# Changing a minibinder against a toxin glutamine deamidase domain

The surface this binder covers combines strands carrying leucine, proline and tryptophan side chains, short stretches of helix, and loops rich in polar and charged residues. It belongs to a toxin glutamine deamidase domain-containing protein from Streptomycetaceae. The binder has three helices and 63 residues. All structures and binding effects described here are computed predictions, not measurements.

Target sequence: MALQLALRARRGPLADDPETGPRTIADSRPYGLPGGLGPVDPAHQAELERRVPVDEDGLPVRHPDPAVGGWAEAVNAGGHREPGRANNSLEIALSAVDTYTGRPTCAAPRIPTEGDAGERGARDRAERELGAPFRDLGDGGQAFTRLTDELRRAGHGAQAVLLTLDAYGRPHAWNAVNHRDAVSYLDHQLARHSPTPLHPATQGLWAIALSPEGRPLDLAAAG

Starting binder: MAESLSEVILDVLFEMQFIWDYYPRSEYSEEERAEVSEEFAERIRRRLGITREELERRIAERR

Co-folded model of the target and the binder:
Amino acid sequence: MALQLALRARRGPLADDPETGPRTIADSRPYGLPGGLGPVDPAHQAELERRVPVDEDGLPVRHPDPAVGGWAEAVNAGGHREPGRANNSLEIALSAVDTYTGRPTCAAPRIPTEGDAGERGARDRAERELGAPFRDLGDGGQAFTRLTDELRRAGHGAQAVLLTLDAYGRPHAWNAVNHRDAVSYLDHQLARHSPTPLHPATQGLWAIALSPEGRPLDLAAAG
Amino acid sequence: MAESLSEVILDVLFEMQFIWDYYPRSEYSEEERAEVSEEFAERIRRRLGITREELERRIAERR
Repeated sequence: MALQLALRARRGPLADDPETGPRTIADSRPYGLPGGLGPVDPAHQAELERRVPVDEDGLPVRHPDPAVGGWAEAVNAGGHREPGRANNSLEIALSAVDTYTGRPTCAAPRIPTEGDAGERGARDRAERELGAPFRDLGDGGQAFTRLTDELRRAGHGAQAVLLTLDAYGRPHAWNAVNHRDAVSYLDHQLARHSPTPLHPATQGLWAIALSPEGRPLDLAAAG
Repeated sequence: MAESLSEVILDVLFEMQFIWDYYPRSEYSEEERAEVSEEFAERIRRRLGITREELERRIAERR
């Protein structure tokens, strides 16, 4: 028990496997129909890698500033007008976590599916990759305040994957980070960021938040 | 058998197309918006096995 917990804690939910090299969310992508993802064009991944700042050893910076270098625009490759890039928001949100963690990962596009189906296995994948279940934070401005307060408390480099439902029941996945003690909301599908929420949570906000070290934060549920 | 409203909403969220159309949202007609809202509510209602009135009551109470 104690050894297993120590090994798990040391590696974290997105930890590298020393024997196989760096692990990213690309390793768990569901490919093919139904509900799967397509391949990432290597040119898109290379572009993201060029835009992410590097440290003095030439390695991607952990917690790169979303406002610098244009990397935030490159997470969704050529943008939401390209096939499969207006309906891949969960894949984008997971790729953004990797990228902010210092592992640049360009999001994959969705493959067209029959009907209005989500990504195959999406909830299980997101919770497994991030290491925690989504927490219900309630709705509206109070829900965002709860998230903002927790990210501020956790410090620079803390981040979250958000799921919001608007007044019409339309879901969207996106991100928030605490960068240098300022919370910034990020929508890499639209290549936008803002110090205030980008989308309403009229019918709900769920989130998974991670410490700067990549461990799940214990978000208090609404109520 | 009885799932919480929050868990059912979350599961239906992932069942529906996890699509955020590019902006602007003003391009959707009122009829299209209503259809999306109705499909979302009906999936939740069916999973819970309740009437639409009861669903609306629970959603209001949740807030």

Each variant is made from the best design so far and compared with it. Residues numbered up to 63 in this text are the binder's, and higher numbers are the target's.

1. Q: Binder Leu10, in the first helix, rests against target Arg123, Phe134 and Trp206. What does Leu10 to Phe do? A: The variant ranks far worse and cannot be placed reliably on the target. The ring may be too bulky for this space, so leucine stays.

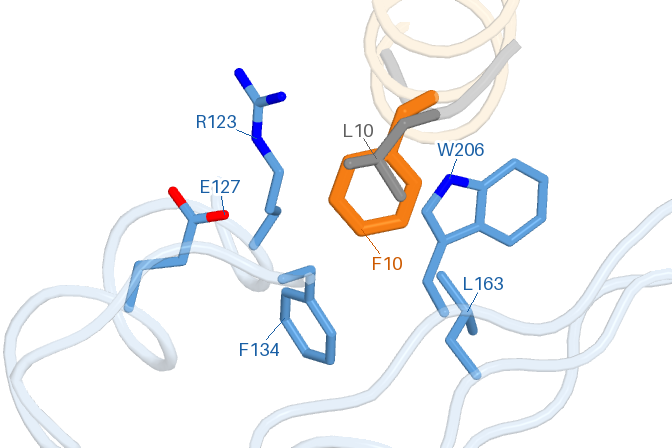
Leu10 to Phe, with the old side chain gray, the new one orange and target residues, including Arg123, Phe134 and Trp206, blue. Throughout, dashed lines are the polar contacts of just the one model drawn; the text goes by what most predictions agree on, which may be fewer bonds.

2. Q: Phe14 sits in a pocket formed by target Leu90, Ala122, Arg123, Phe134 and Leu163. How does Phe14 to Leu fare? A: It scores below the starting design. Leucine reaches only Arg123 and Leu163, suggesting that it is too small to fill the pocket.

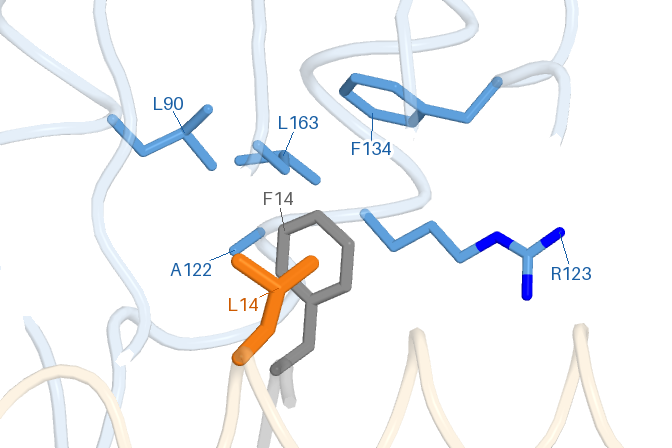
Phe14 to Leu among target Leu90, Ala122, Arg123, Phe134 and Leu163.

3. Q: Phe40, in the second helix, touches target Leu165 and Gly169. Arg62, in the third, forms a salt bridge with Asp136 and a hydrogen bond to the Gln203 backbone. What about Phe40 to Thr with Arg62 to Leu? A: The predicted effect is negative. Thr40 hydrogen-bonds to the Gly169 backbone, while Leu62 finds no lasting partner. Lost contacts at either position could be responsible.

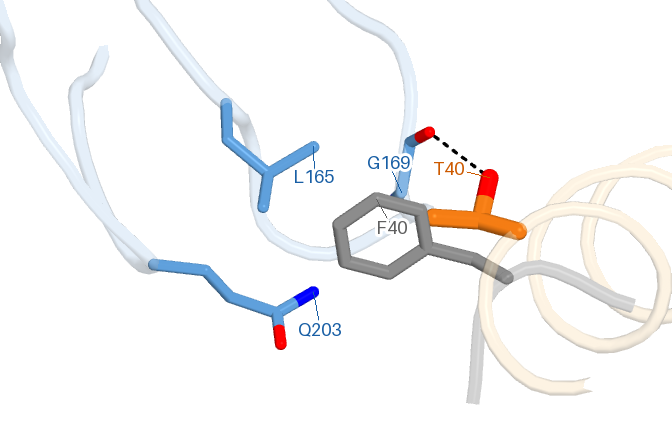
Phe40 to Thr beside target Leu165, Gly169 and Gln203.

4. Q: Asp21, in the loop after the first helix, only grazes target Ala86. Does Asp21 to Ala matter? A: It is predicted to be harmless, but brings no gain and is not kept. Alanine makes no consistent contact, and there was probably little to lose.

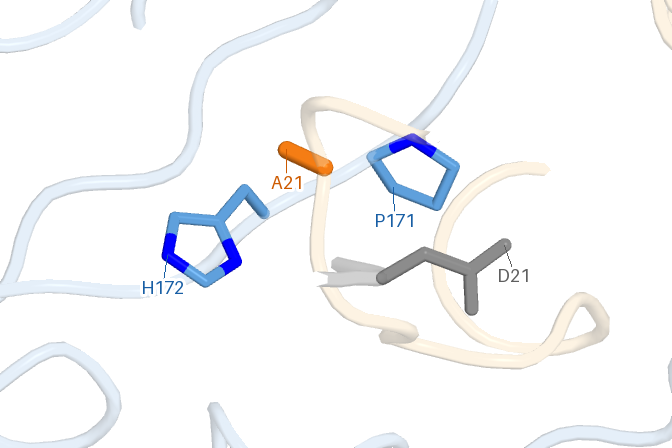
Asp21 to Ala near target Pro171 and His172, with the old binder overlaid on the new pose.

5. Q: Arg25, in the same loop, brushes target Arg170. What follows from the charge reversal Arg25 to Glu? A: The variant ranks about the same, and arginine stays. Glu25 lies against Tyr168 instead of pairing with Arg170, which may explain why the opposite charge adds nothing.

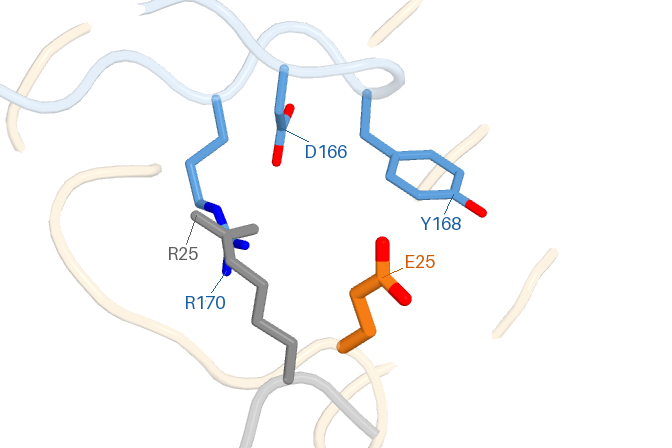
Arg25 to Glu with target Asp166, Tyr168 and Arg170.

6. Q: Phe14 occupies the pocket by target Leu90 and Phe134, while loop residue Tyr28 has no stable contact. What happens with Phe14 to Tyr and Tyr28 to Ser? A: The pair scores far below the starting design, and its placement is uncertain. Burying a hydroxyl in a largely nonpolar pocket could be costly, though Ser28 may contribute too.

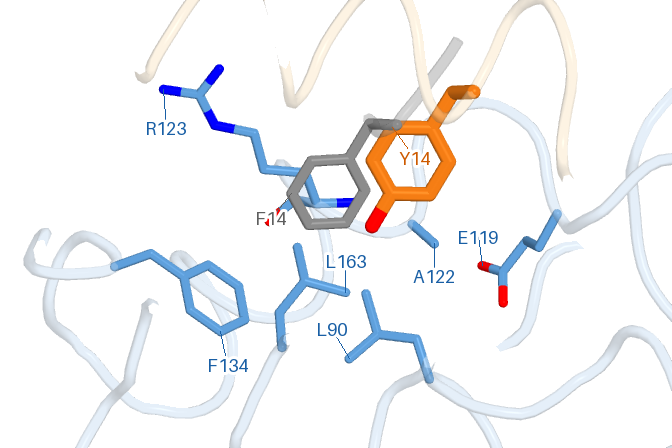
Phe14 to Tyr among target Leu90, Arg123, Phe134 and Leu163.

7. Q: Arg25 still lies just within reach of target Arg170. How does Arg25 to His compare? A: The modelled interaction is essentially unchanged, and the change is dropped. Histidine holds no target residue, consistent with a peripheral position that accepts different side chains.

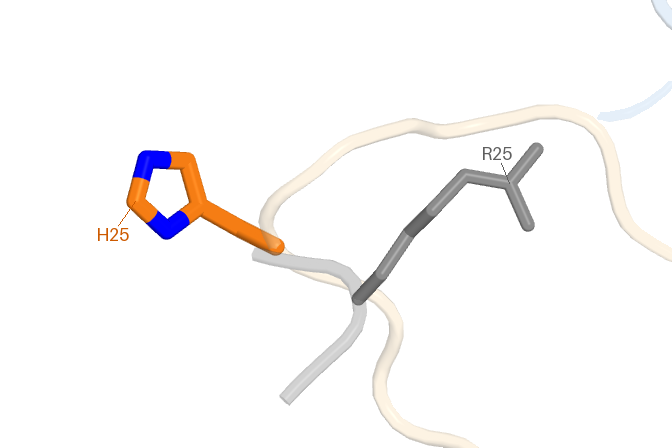
Arg25 to His, with the old binder overlaid on the new pose.

8. Q: Phe40 covers target Leu165 and Gly169. What is the effect of Phe40 to Ile? A: It scores level with the starting design, which is retained. Isoleucine keeps the Gly169 contact but not Leu165, so an aromatic ring seems dispensable here.

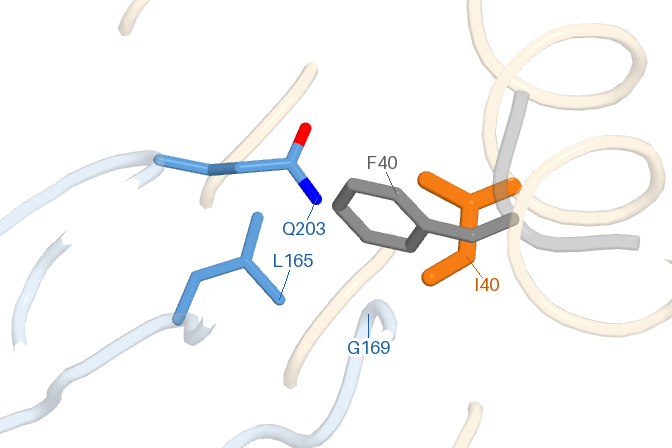
Phe40 to Ile beside target Leu165, Gly169 and Gln203.

9. Q: Early in the first helix, Ser6 hydrogen-bonds to target Asp136 and Trp206, and Glu7 forms a salt bridge with Arg123. What do Ser6 to Val and Glu7 to Pro do together? A: They are predicted to be very harmful, and no dependable binding arrangement emerges. Neither new side chain can make those polar bonds, and proline may distort the helix. Their effects cannot be separated.

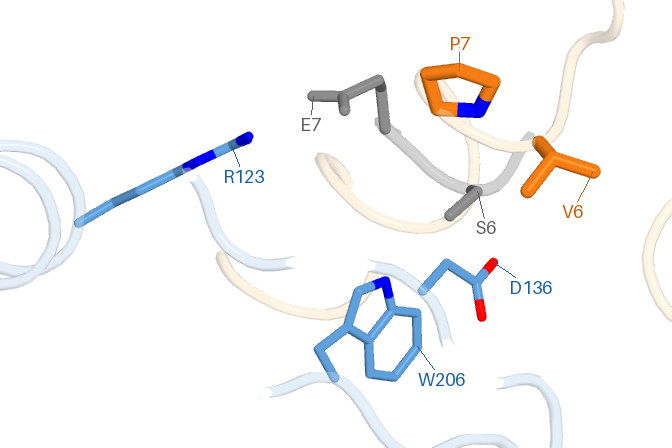
Ser6 to Val and Glu7 to Pro, laid onto the earlier pose, with target Arg123, Asp136 and Trp206.

10. Q: Arg62 bonds to target Asp136 and the Gln203 backbone. How does Arg62 to Trp fare? A: It ranks better and becomes the best design so far. Trp62 lies against target Trp206, and the binder shifts. Gln17 gains contacts with Pro171 and the Leu90 backbone, and the Phe18 backbone bonds to Asn87. The broad ring may offer packing that leucine did not, though the shift could matter as much.

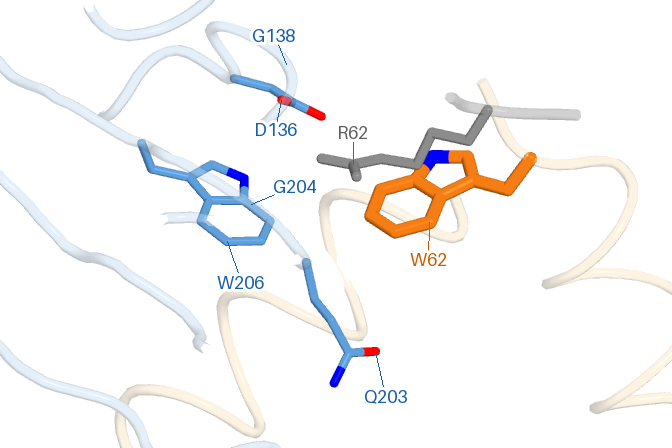
Arg62 to Trp near target Asp136, Gln203 and Trp206.

11. Q: Loop residue Phe18 now lies against target Arg110, Gly118 and Glu119, its backbone bonding to Asn87 and Arg110. What does Phe18 to Thr do? A: The modelled interaction gets much weaker. Threonine merely skims Ala86 and Pro171, the binder moves, and Ser6 and Glu7 lose their polar bonds. The large ring probably helps seat the whole binder.

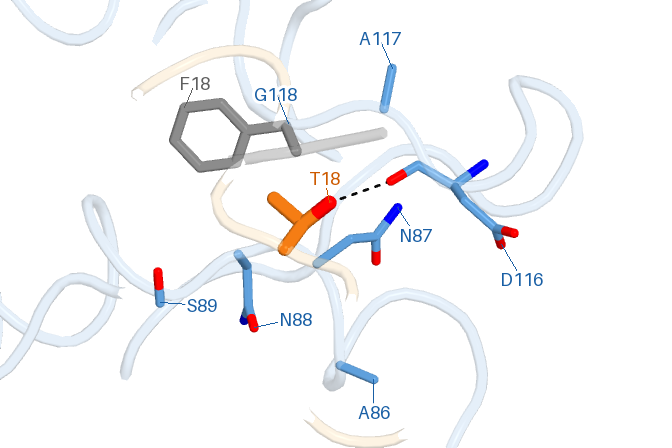
Phe18 to Thr near target Ala86, Asn87 and Gly118.

12. Q: Tyr22, also in the loop, touches target Arg170, His172 and Leu190, hydrogen-bonds to His199, and pairs backbone to backbone with Ala86. What about Tyr22 to Pro? A: The predicted effect is strongly negative. Proline only grazes His172, and the binder shifts. It lacks both the phenol ring and a backbone NH, so it likely cannot anchor the loop.

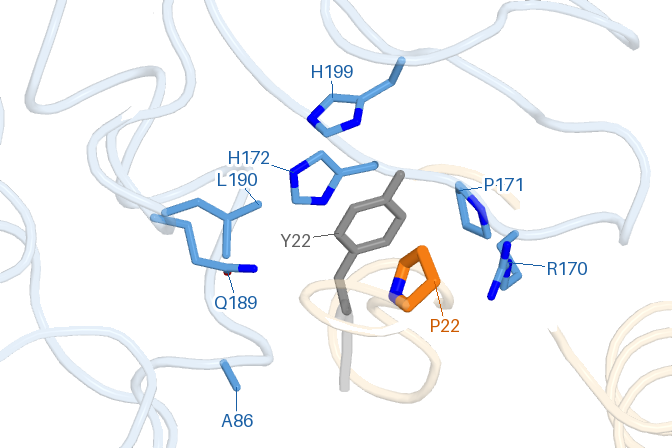
Tyr22 to Pro with target Ala86, Arg170, His172 and His199.

13. Q: Gln17, at the end of the first helix, hydrogen-bonds to target Ser89 and the Leu90 backbone and touches Pro171. How does Gln17 to Leu compare? A: It scores above the best design so far and is carried forward. Leucine nestles against Pro171 and His172. Nonpolar packing may be worth more here than hydrogen bonds, which must repay the cost of shedding water.

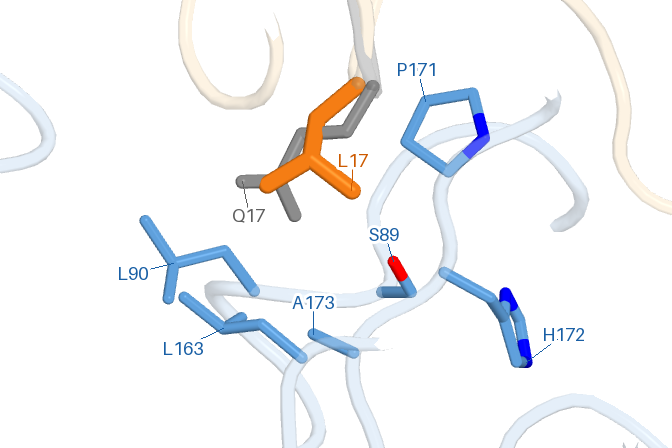
Gln17 to Leu among target Ser89, Leu90, Pro171 and His172.

14. Q: Tyr28 now rests on target Arg170 and hydrogen-bonds to it. Does Tyr28 to Phe make a difference? A: The predicted effect is neutral, so tyrosine stays. The ring still meets Arg170, suggesting that the hydroxyl adds little.

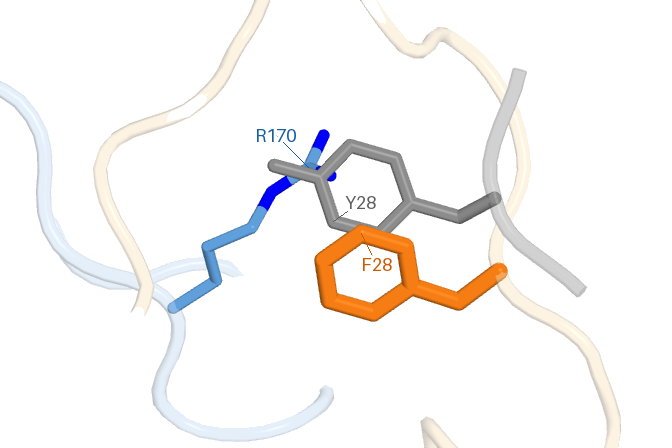
Tyr28 to Phe beside target Arg170.

15. Q: Phe14 fills its pocket, while Tyr22 contacts target Ala86, Arg170, His172, Leu190 and His199. What comes of Phe14 to Tyr with Tyr22 to His? A: The variant ranks far worse. Tyr14 keeps the same pocket neighbours, but His22 touches only Ala86. The lost loop contacts, a buried hydroxyl at position 14, or both could explain it.

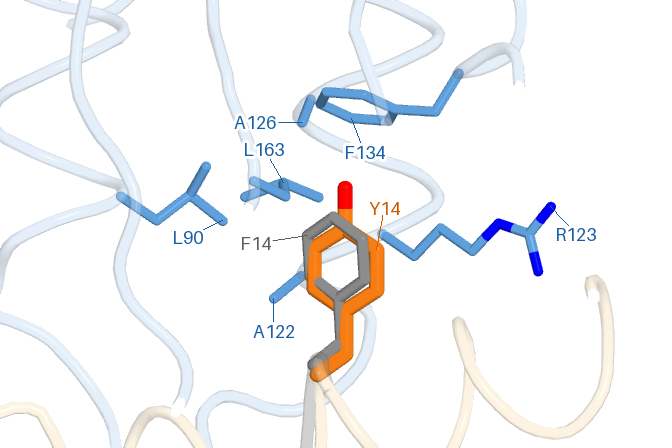
Phe14 to Tyr with target Leu90, Ala122, Arg123 and Phe134.

16. Q: In the second helix, Arg33 touches target Tyr168, and Val36 touches Tyr168 and Arg170. What do Arg33 to Leu and Val36 to Ile do? A: The modelled interaction gets stronger, and both changes are kept. Leu33 meets Tyr168, Ile36 meets Arg170, and binder Arg25 gains a hydrogen bond to Tyr168. Closer packing or less positive charge near Arg170 may help, but neither change can be credited alone.

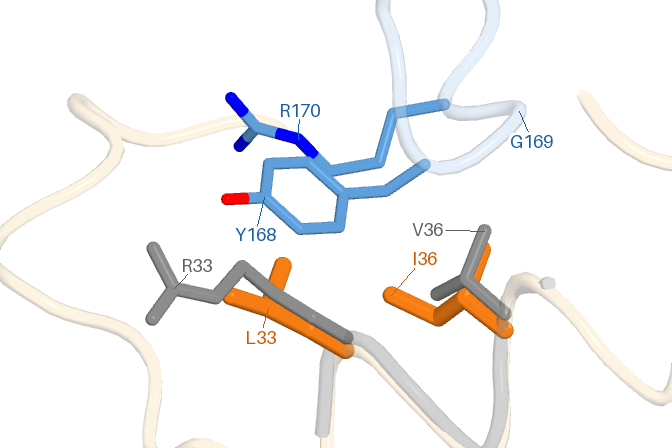
Arg33 to Leu and Val36 to Ile beside target Tyr168, Gly169 and Arg170.

17. Q: Ile9, in the first helix, leans on target Trp206. How does Ile9 to Met fare? A: It ranks about the same and is not adopted. Methionine also reaches Trp206, so either side chain seems adequate, although binder Trp62 loses its contact with that ring.

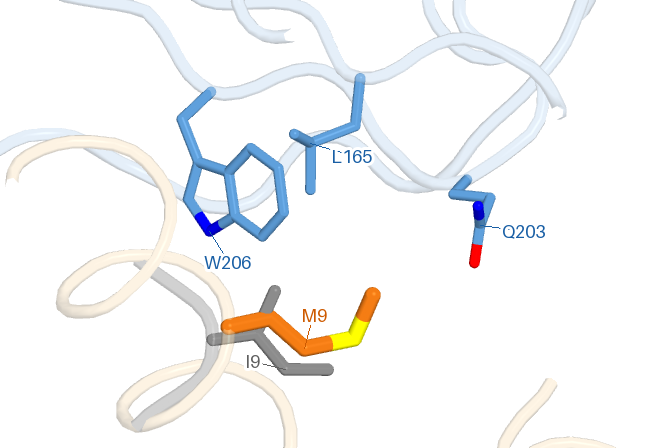
Ile9 to Met near target Leu165, Gln203 and Trp206.

18. Q: Loop residue Ile19 brushes target Asp116, while Tyr22 bonds to Ala86, Gln189 and His199 and lies along Arg170, Pro171 and His172. What about Ile19 to Asp with Tyr22 to Pro? A: The pair is predicted to be harmful. Asp19 finds no regular partner, Pro22 scarcely reaches Arg170, and binder Phe18 loses its hold on Asn87, Leu90 and Ala122. Proline is the likelier cause, given variant 12.

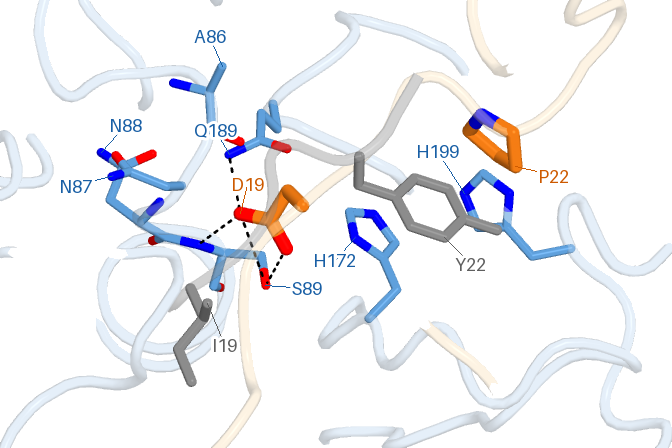
Ile19 to Asp and Tyr22 to Pro near target Ala86, His172 and His199, with the old binder overlaid on the new pose.

The best design overall is variant 16, carrying Gln17 to Leu, Arg33 to Leu, Val36 to Ile and Arg62 to Trp. It ranks far better than the start, and its interface is predicted with confidence.

Final binder: MAESLSEVILDVLFEMLFIWDYYPRSEYSEEELAEISEEFAERIRRRLGITREELERRIAEWR

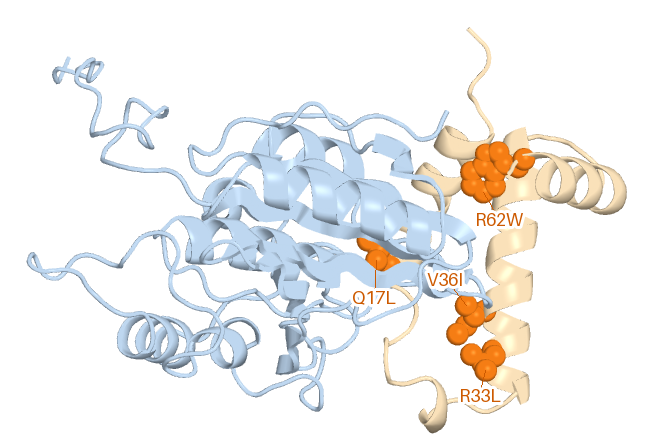
The final complex, with the target pale blue, the binder pale orange and side chains that differ from the start as orange spheres.

## What this target wants from a binder

The predictions favor a first helix with a closely fitted nonpolar face: leucine at 10 against target Arg123 and Trp206, phenylalanine at 14 in the pocket by Leu90 and Phe134, and leucine at 17 on Pro171 and His172. Alongside them, Ser6 supplies hydrogen bonds, and acidic Glu7 and Asp11 pair with target Arg123.

In the loop, they favor the aromatic anchors Phe18 and Tyr22. Farther along, they prefer Leu33 and Ile36, tested only together, against target Tyr168 and Arg170, and tryptophan at 62 near Trp206. Positions 21 and 25 look tolerant, as do 9, 28 and 40 for the hydrophobic replacements tried.

The predictions argue against a bulky ring at 10, a smaller side chain at 14 or 18, and proline at 22. Tyrosine at 14 and the loss of Ser6 and Glu7 also look best avoided, although that evidence comes only from paired changes.